# A helical minibinder against a Hymenobacter DinB family protein

The starting design is an 89-residue minibinder of four helices, which lies against a DinB family protein from Hymenobacter with helix 4 making the most extensive contact. All structures and outcomes described here are computed predictions, and none has been measured.

Target sequence: MNHRLHLKFEQLERATERLLASAEALGADKTKAPAAGQWSAVQVVHHLLFIEGNIVQYVQKKMQSEELLPKISLFTRLRVQFVRLLLRLPGLKFKAPRGVATLTDTGEVPTLPEMRKTWEASRRQLERLLNEFPSRQLNRAVFPHPRSGRITIYQVMEHLVDHLLHHQQQMSRITKALRPAGAVRTADAQA

Starting binder sequence: SGGYTHAEVVAYFERVMRAGSPEGKAELRAFLERYFADAVAAGDKESQLLALEASLELSLSEAEDEDDVKMAKFYTRQLVLEVLAMPDQ

Structure prediction before any mutation:
């Protein structure tokens, strides 16, 4: 495995175990939303697993071809300073773009033991993918990220880690919201 | 959020999409990424959703195959569900 990818993979594994351990520590409360319309711990775990699993499947499918993937856009490194000025042009009235409003259904999720087992299997698939990742493809656009655009495998791994860390903060908020106030003093989360 | 009204963001989006240039789309992508981050920091769900919808349409316009379309729709759906599940601020 490329050294940079290996470091990110190990970081991802540690972040995942921390997240799962936090959810498991809630016991019966792991299925409780802290307020109506908010996610429970198990829904947070499912969200992360579901996104990662689909990213891995997409990248695996792309890597089945021997075609050289596109280079990342050089333009993302060169910024035009007048974007703000362009946004102030007068005379335009518009609706918000459509399509996103239909994406609100979260449904029921698997149990934590089931999701842990599924995630372990998905991580072995990701590990194999990274071990076999062709050196010529390392700096090529492999994934169309919804916000960052087309990114490399390095950036995919950075995103997966950052996504886990972001939701670890949410897991901590869920834990605090569902525990008596005295438990908050264990915020030795200096880790 | 970020000092822009929704109408200003939509106007910029629609102008870039009408012109269709790769350079304009790359600039719009970078803007939407920063706009989303600012909206997250401000707890502004409506601006987060606007950025996600615009980013979806931008991604669909740049899709190279059906797998790109499926991934754009799937991932955007998950991000919207996340935004809607966060506490109000």
């Amino acid at each position: 495995m490329n050294h940079r990818l290996h470091l990110k993979f190990e970081q991802l594994e540690r972040a995942t175990e921390r997240l799962l351990a936090s959810a498991e520590a809630l016991g019966a409360d792991k299925t409780k939303a802290p307020a109506a319309g908010q996610w429970s711990a198990v829904q947070v775990v499912h969200h992360l697993l579901f996104i990662e699993g689909n990213i891995v499947q997409y990248v695996q499918k792309k890597m089945q071809s021997e075609e050289l993937l596109p280079k990342i856009s050089l333009f993302t490194r060169l910024r035009v300073q007048f974007v703000r000025l362009l946004l102030r042009l007068p005379g335009l009235k518009f609706k918000a773009p459509r399509g996103v409003a239909t994406l609100t259904d979260t449904g029921e999720v698997p149990t934590l033991p089931e999701m842990r087992k599924t995630w372990e299997a998905s991580r072995r698939q990701l590990e194999r993918l990274l071990n076999e990742f062709p050196s010529r493809q390392l700096n090529r656009a492999v994934f169309p990220h919804p916000r960052s655009g087309r990114i490399t495998i390095y950036q995919v791994m950075e995103h997966l880690v950052d996504h886990l860390l972001h939701h670890q903060q949410q897991m901590s908020r869920i834990t605090k919201a569902l525990r008596p106030a005295g438990a908050v003093r264990t915020a030795d989360a200096q880790a | 959020s970020g000092g822009y009204t929704h109408a200003e963001v939509v106007a910029y989006f629609e102008r870039v999409m009408r012109a269709g240039s790769p350079e304009g789309k790359a600039e719009l992508r970078a803007f939407l990424e920063r706009y989303f981050a600012d909206a997250v920091a401000a707890g502004d769900k409506e601006s987060q959703l606007l950025a996600l919808e615009a980013s979806l349409e931008l991604s669909l316009s740049e899709a190279e195959d059906e797998d790109d379309v499926k991934m754009a729709k799937f991932y955007t759906r998950q991000l919207v569900l996340e935004v809607l599940a966060m506490p109000d601020q």

Along helix 4, the binder's M71, F74 and Y75 cover a largely hydrophobic target patch that includes F50, I51, I55, Y58 and F143. Acidic residues around the start of that helix pair with target K61, K62 and R150, while binder E82 reaches target histidines H47, H166 and H167. Helix 2 runs beside the target loop from P146 to G149, and helix 1 rests on the target between V83 and K95. Each design is made from the best one so far, called the parent.

## Helix 1 and the side of helix 2

Modelling R15K against the target places it level with the parent. In helix 1, R15 hydrogen bonds to the backbone of target L86, whereas the lysine finds no lasting partner. The binder shifts, and its Y4 and A11 also lose their packing, so this edge of the interface seems to contribute little. R15 stays.

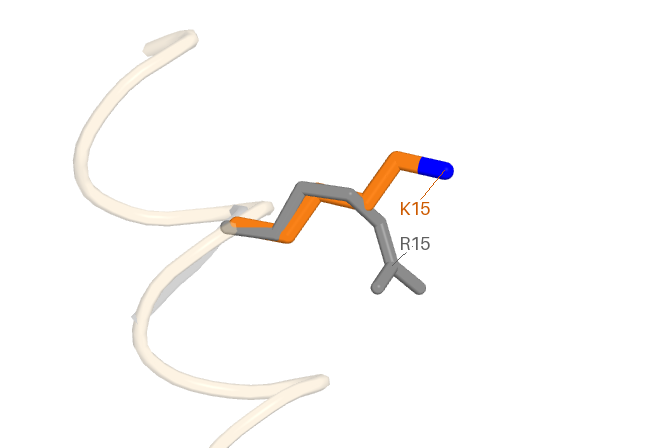
R15K, with the old side chain in gray and the new one in orange; target residues, blue in the close-ups, are too distant to be drawn here. Dashes in these pictures mark polar contacts in a single prediction; some don't hold up in repeat predictions, and the text doesn't count them.

After E33M, the binder is predicted to match the parent in affinity. This helix 2 position trades a hydrogen bond to target S148 for packing against neighbouring R147. One contact may compensate for the other, or neither may matter much, and the mutation is not kept.

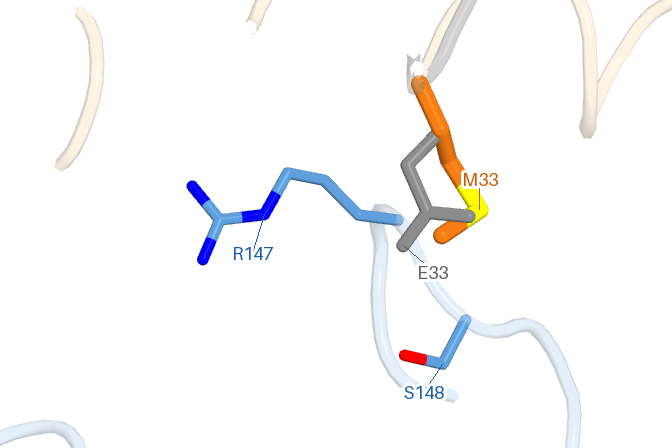
E33M beside target R147 and S148.

The predicted change in binding for E33Q, A42K and E64L together is a large decrease. Q33 gives up the bond to target S148 and only grazes R147, while position 42 in helix 2 has no stable contact in either form. In the loop before helix 4, E64 lies against target R150, which the leucine hardly reaches. Removing two acids and adding a lysine could be unfavourable opposite an arginine-bearing loop, but the three effects cannot be separated.

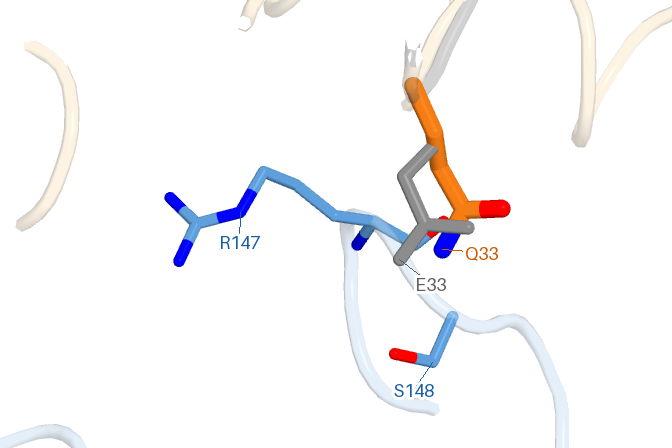
E33Q with target R147 and S148.

## The face of helix 4 and the neighbouring target loop

With Y4F, F74Q and L81M in place, the target is predicted to be engaged far less well than by the parent. No reliable pose emerges, so only the old contacts can be read. Near the binder's N terminus, Y4 hydrogen bonds to target R84; in helix 4, F74 covers target F50, I51 and N54, and L81 meets target L103, T104 and T106. A polar amide replacing a ring on the hydrophobic patch is my first suspect, though it is not tested alone.

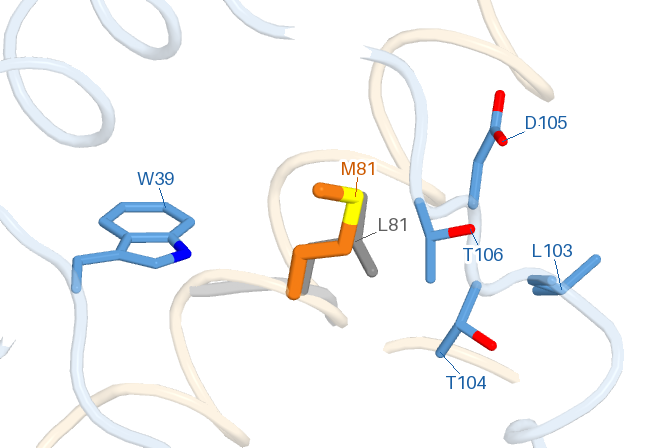
L81M with target W39, L103, T104, D105 and T106.

The calculation puts R29H about even with the parent. From helix 2, R29 hydrogen bonds to the backbone of target P146 and lies along S148 and G149. Histidine keeps that packing and bonds to the backbone of target R147 and G149 instead, apparently an equivalent way to hold the loop. The parent keeps its arginine.

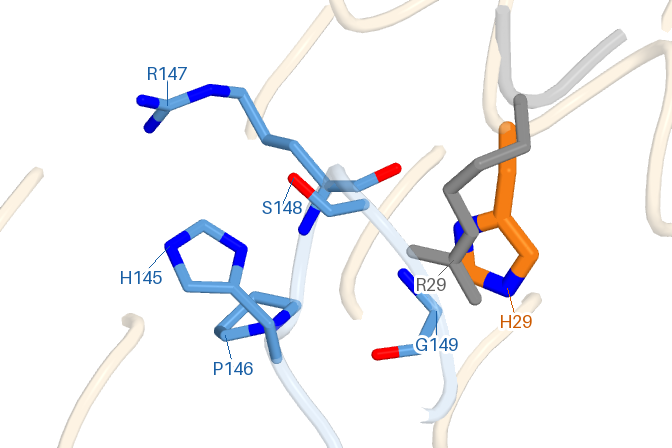
R29H beside the target loop from H145 to G149.

After Y75K, the binder is expected to suffer a large loss in affinity. The helix 4 tyrosine nestles among target I51, I55, F143 and P146, and with lysine there the binder can no longer be placed with confidence. This single mutation suggests that the site needs a broad, mostly nonpolar side chain and has little to offer a slender, charged one.

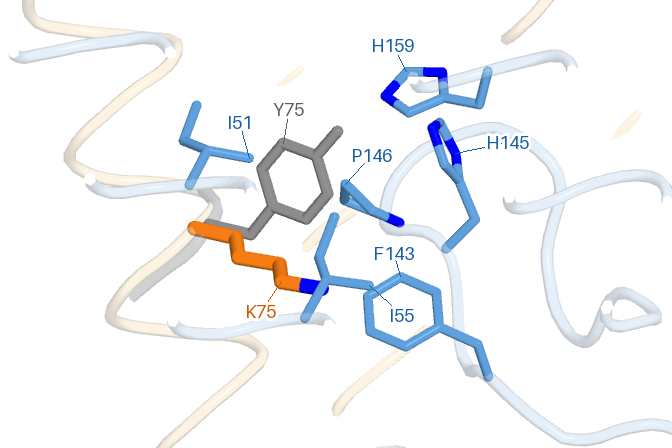
Y75K laid onto the parent's pose, with target I51, I55, F143, H145, P146 and H159.

## Around target R147

For F36Y, the computed change in binding is an increase. Both rings sit on helix 2 against target R147, as aromatic residues often do with arginine, and no new hydrogen bond appears for the hydroxyl. The pose shifts and some packing is lost elsewhere, so the contacts do not explain the gain. This design becomes the parent.

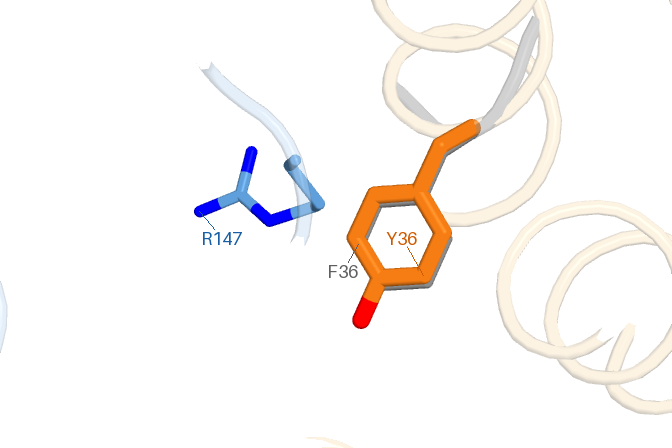
F36Y next to target R147.

With V40R, R77K and L79E in place, the binder is predicted to engage the target better than the parent does. On helix 2, R40 reaches target H166 and hydrogen bonds to it, where valine had no regular contact. On helix 4, position 79 exchanges packing on target P146 for packing and a salt bridge with R147, while position 77 has no steady partner in either this parent or the variant. Binder S55 and S59 also settle onto the target loop. Giving target R147 a counter-charge is a plausible explanation, but the gain belongs to the set, and all three mutations are carried forward.

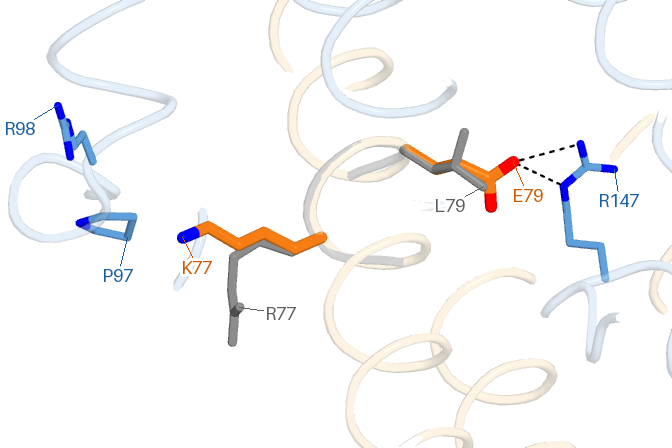
R77K and L79E, with target P97, R98 and R147.

## The start of helix 4

Modelling D67E places it below the parent. D67 rests against target Y58 and K61 and forms a salt bridge with the lysine. Glutamate keeps the bridge but loses the packing, and binder E62 and E64 lose polar contacts with target R150 as the pose moves. Since the charge is unchanged, the extra length is the likely problem, and D67 stays.

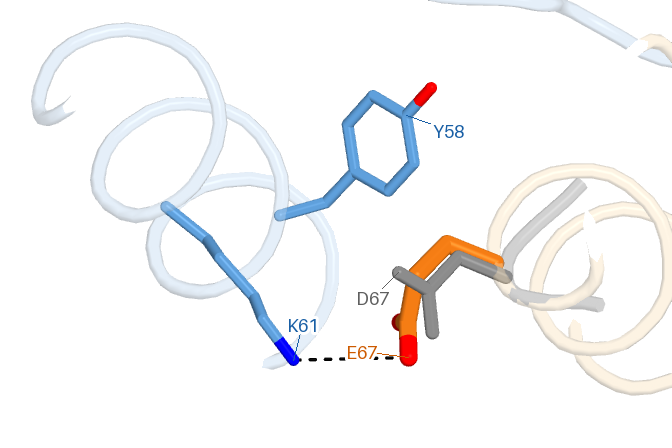
D67E with target Y58 and K61.

After A72L, the binder shows a predicted gain in affinity over the parent. Alanine only brushes target P146, whereas leucine lies against both P144 and P146, and binder M71 now reaches target P144 too. The larger side chain probably fills space beside the nonpolar proline rings, extending the hydrophobic face of helix 4. L72 joins the parent.

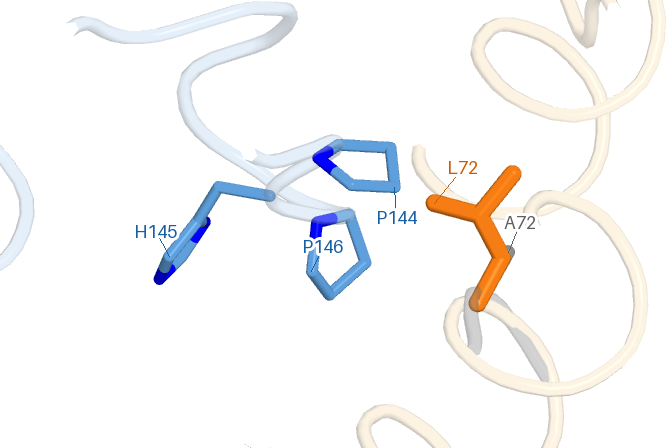
A72L with target P144, H145 and P146.

## Surface positions on helices 1 and 2

The predicted change in binding for A7L is essentially none. Neither side chain at this helix 1 position keeps contact with the target, so the added hydrophobic surface presumably has nothing there to cover. The parent is unchanged.

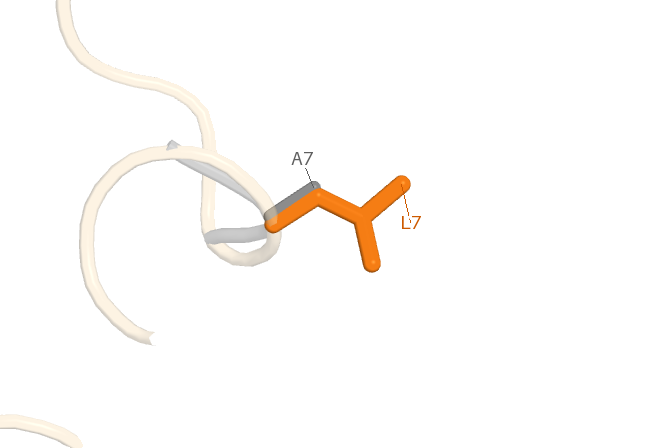
A7L, with no target residue near enough to be drawn.

With E33D in place, the target is expected to be held about as well as by the parent. E33 now lies against target R147 and S148 and hydrogen bonds to the serine; the shorter aspartate makes a salt bridge with R147 instead. It looks like an even exchange, and E33 remains.

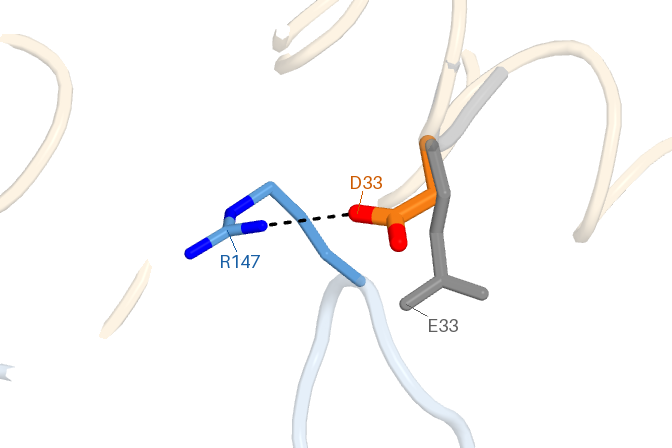
E33D beside target R147.

The calculation places Y36M level with the parent. Methionine makes only glancing contact with target R147, where the ring packed, and binder R40 lets go of target H166. Neither interaction seems indispensable in this background, perhaps because binder E79 now also holds the target arginine. Y36 is retained.

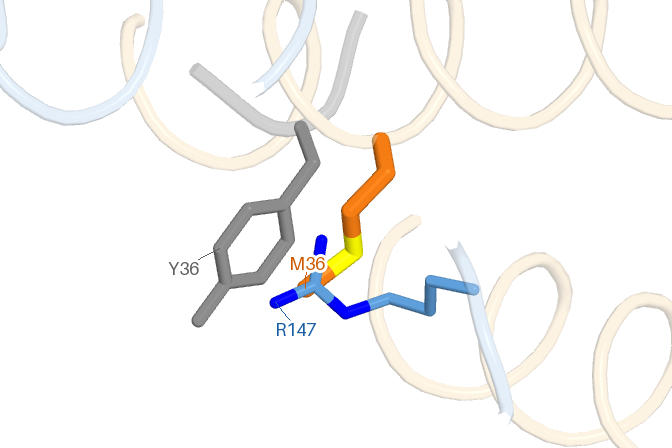
Y36M beside target R147.

After E33Q alone, predicted affinity is on a par with the parent's. Glutamine stays against target R147 but loses S148, and is not adopted. This hints that the earlier loss with E33Q, A42K and E64L arose from the other two mutations or from the combination, although the parent has changed since then.

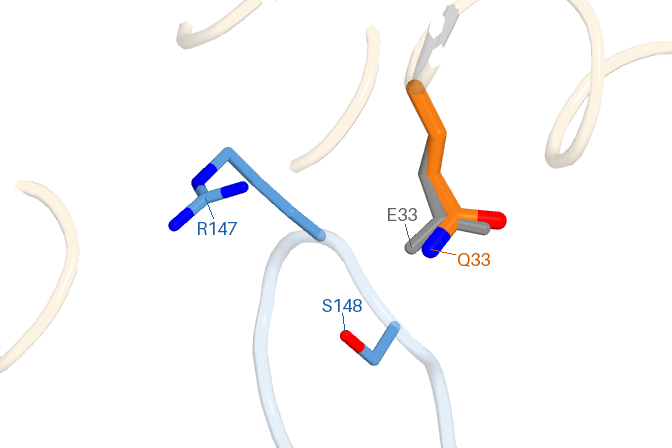
E33Q with target R147 and S148.

## Helix 3 and its neighbours

For R40N, L56M and M71F together, the computed change in binding is a decrease. N40 no longer reaches target H166, and position 56 on helix 3 only skims target P146 either way. M71 spans target N54, Y58, F143 and P144, whereas phenylalanine meets I55 and Y58, and binder Y75 loses its packing on target F143 and its hydrogen bond to H145. The R40 contact vanished without cost in Y36M, so I suspect the rigid ring fits less well than flexible methionine, but no design isolates it.

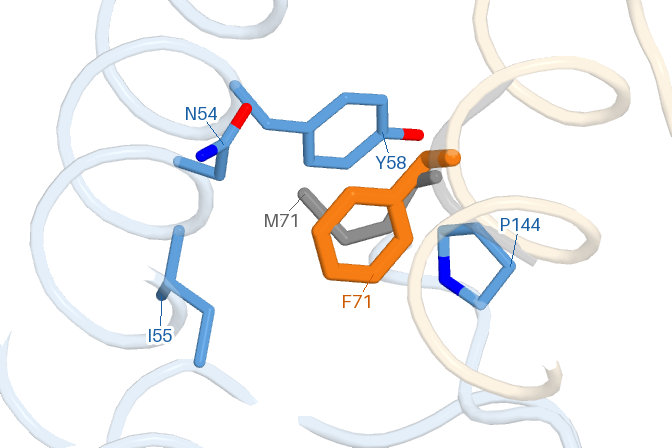
M71F among target N54, I55, Y58 and P144.

With E53L in place, the binder is modelled as engaging the target about as well as the parent. In the parent this helix 3 glutamate has no persistent contact, and leucine picks up target F82. The added hydrophobic contact, away from the main patch, brings no evident benefit and is not kept.

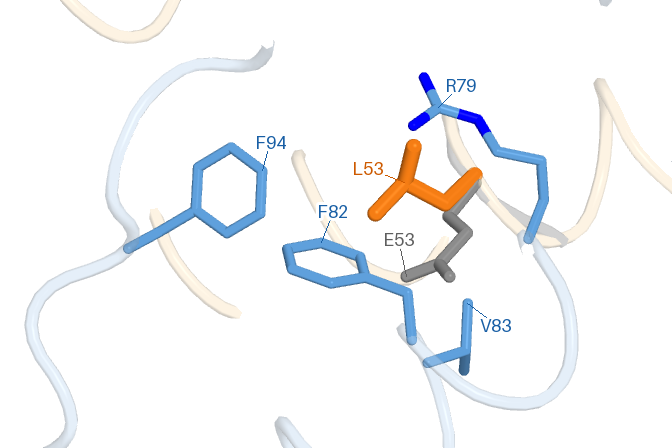
E53L with target R79, F82, V83 and F94.

## The target loop's backbone and helix 1

Modelling R29K puts it below the parent. Here R29 hydrogen bonds to the backbone of target P146 and R147 and lies along S148 and G149, while lysine retains only the G149 contact. Histidine kept backbone bonds and was tolerated in the starting design, so hydrogen bonding from a flat side-chain group appears to matter more than positive charge. R29 stays.

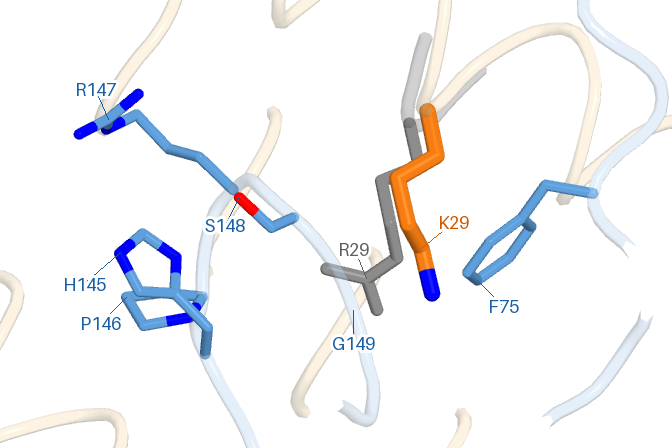
R29K with target F75 and the loop from H145 to G149.

After A7G, the binder is predicted to have about the same affinity as the parent. As with leucine, there is no sustained target contact before or after. Glycine generally makes a helix less stable, but no cost shows here, and the parent stands.

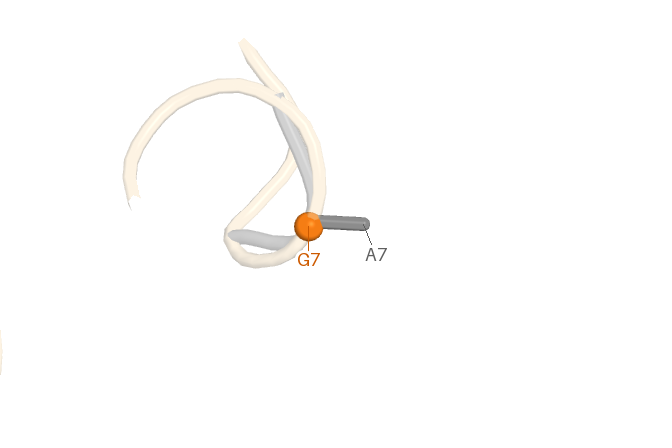
A7G, with no target residue close enough to be drawn.

## The whole interface

The best design overall carries F36Y, V40R, A72L, R77K and L79E. It is predicted to bind far better than the starting design, and its interface is modelled with confidence.

Final binder sequence: SGGYTHAEVVAYFERVMRAGSPEGKAELRAFLERYYADARAAGDKESQLLALEASLELSLSEAEDEDDVKMLKFYTKQEVLEVLAMPDQ

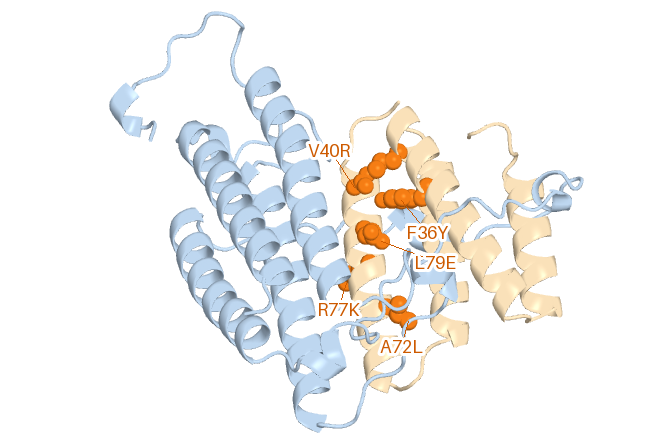
The final complex, with the target in pale blue, the binder in pale orange and the side chains that differ from the start as orange spheres.

The predictions favour a hydrophobic face on helix 4, laid across target F50, I51, I55, Y58 and F143 and extending to P144 and P146. The clearest evidence supports tyrosine over lysine at binder position 75 and leucine over alanine at 72. F74 and M71 also look worth preserving, though both were changed only alongside other residues.

Around that face, they favour polar groups matched to the target's loop and basic residues: a backbone hydrogen bond donor such as arginine or histidine at binder position 29, and a short aspartate at 67 against target K61. The best design also pairs binder E64 and D68 with target R150, and flanks target R147 with binder E79 and Y36. E79 arrived as part of a set, and methionine can stand in for Y36 in the best design. Binder E82 stays by the target histidines but was never varied.

Binder positions 7, 15, 33 and 53 tolerate the substitutions tried without improving. The predictions argue against putting charged or strongly polar side chains into the hydrophobic face, and against assuming that a swap is safe because it conserves charge, since both R29K and D67E lose contacts and predicted affinity.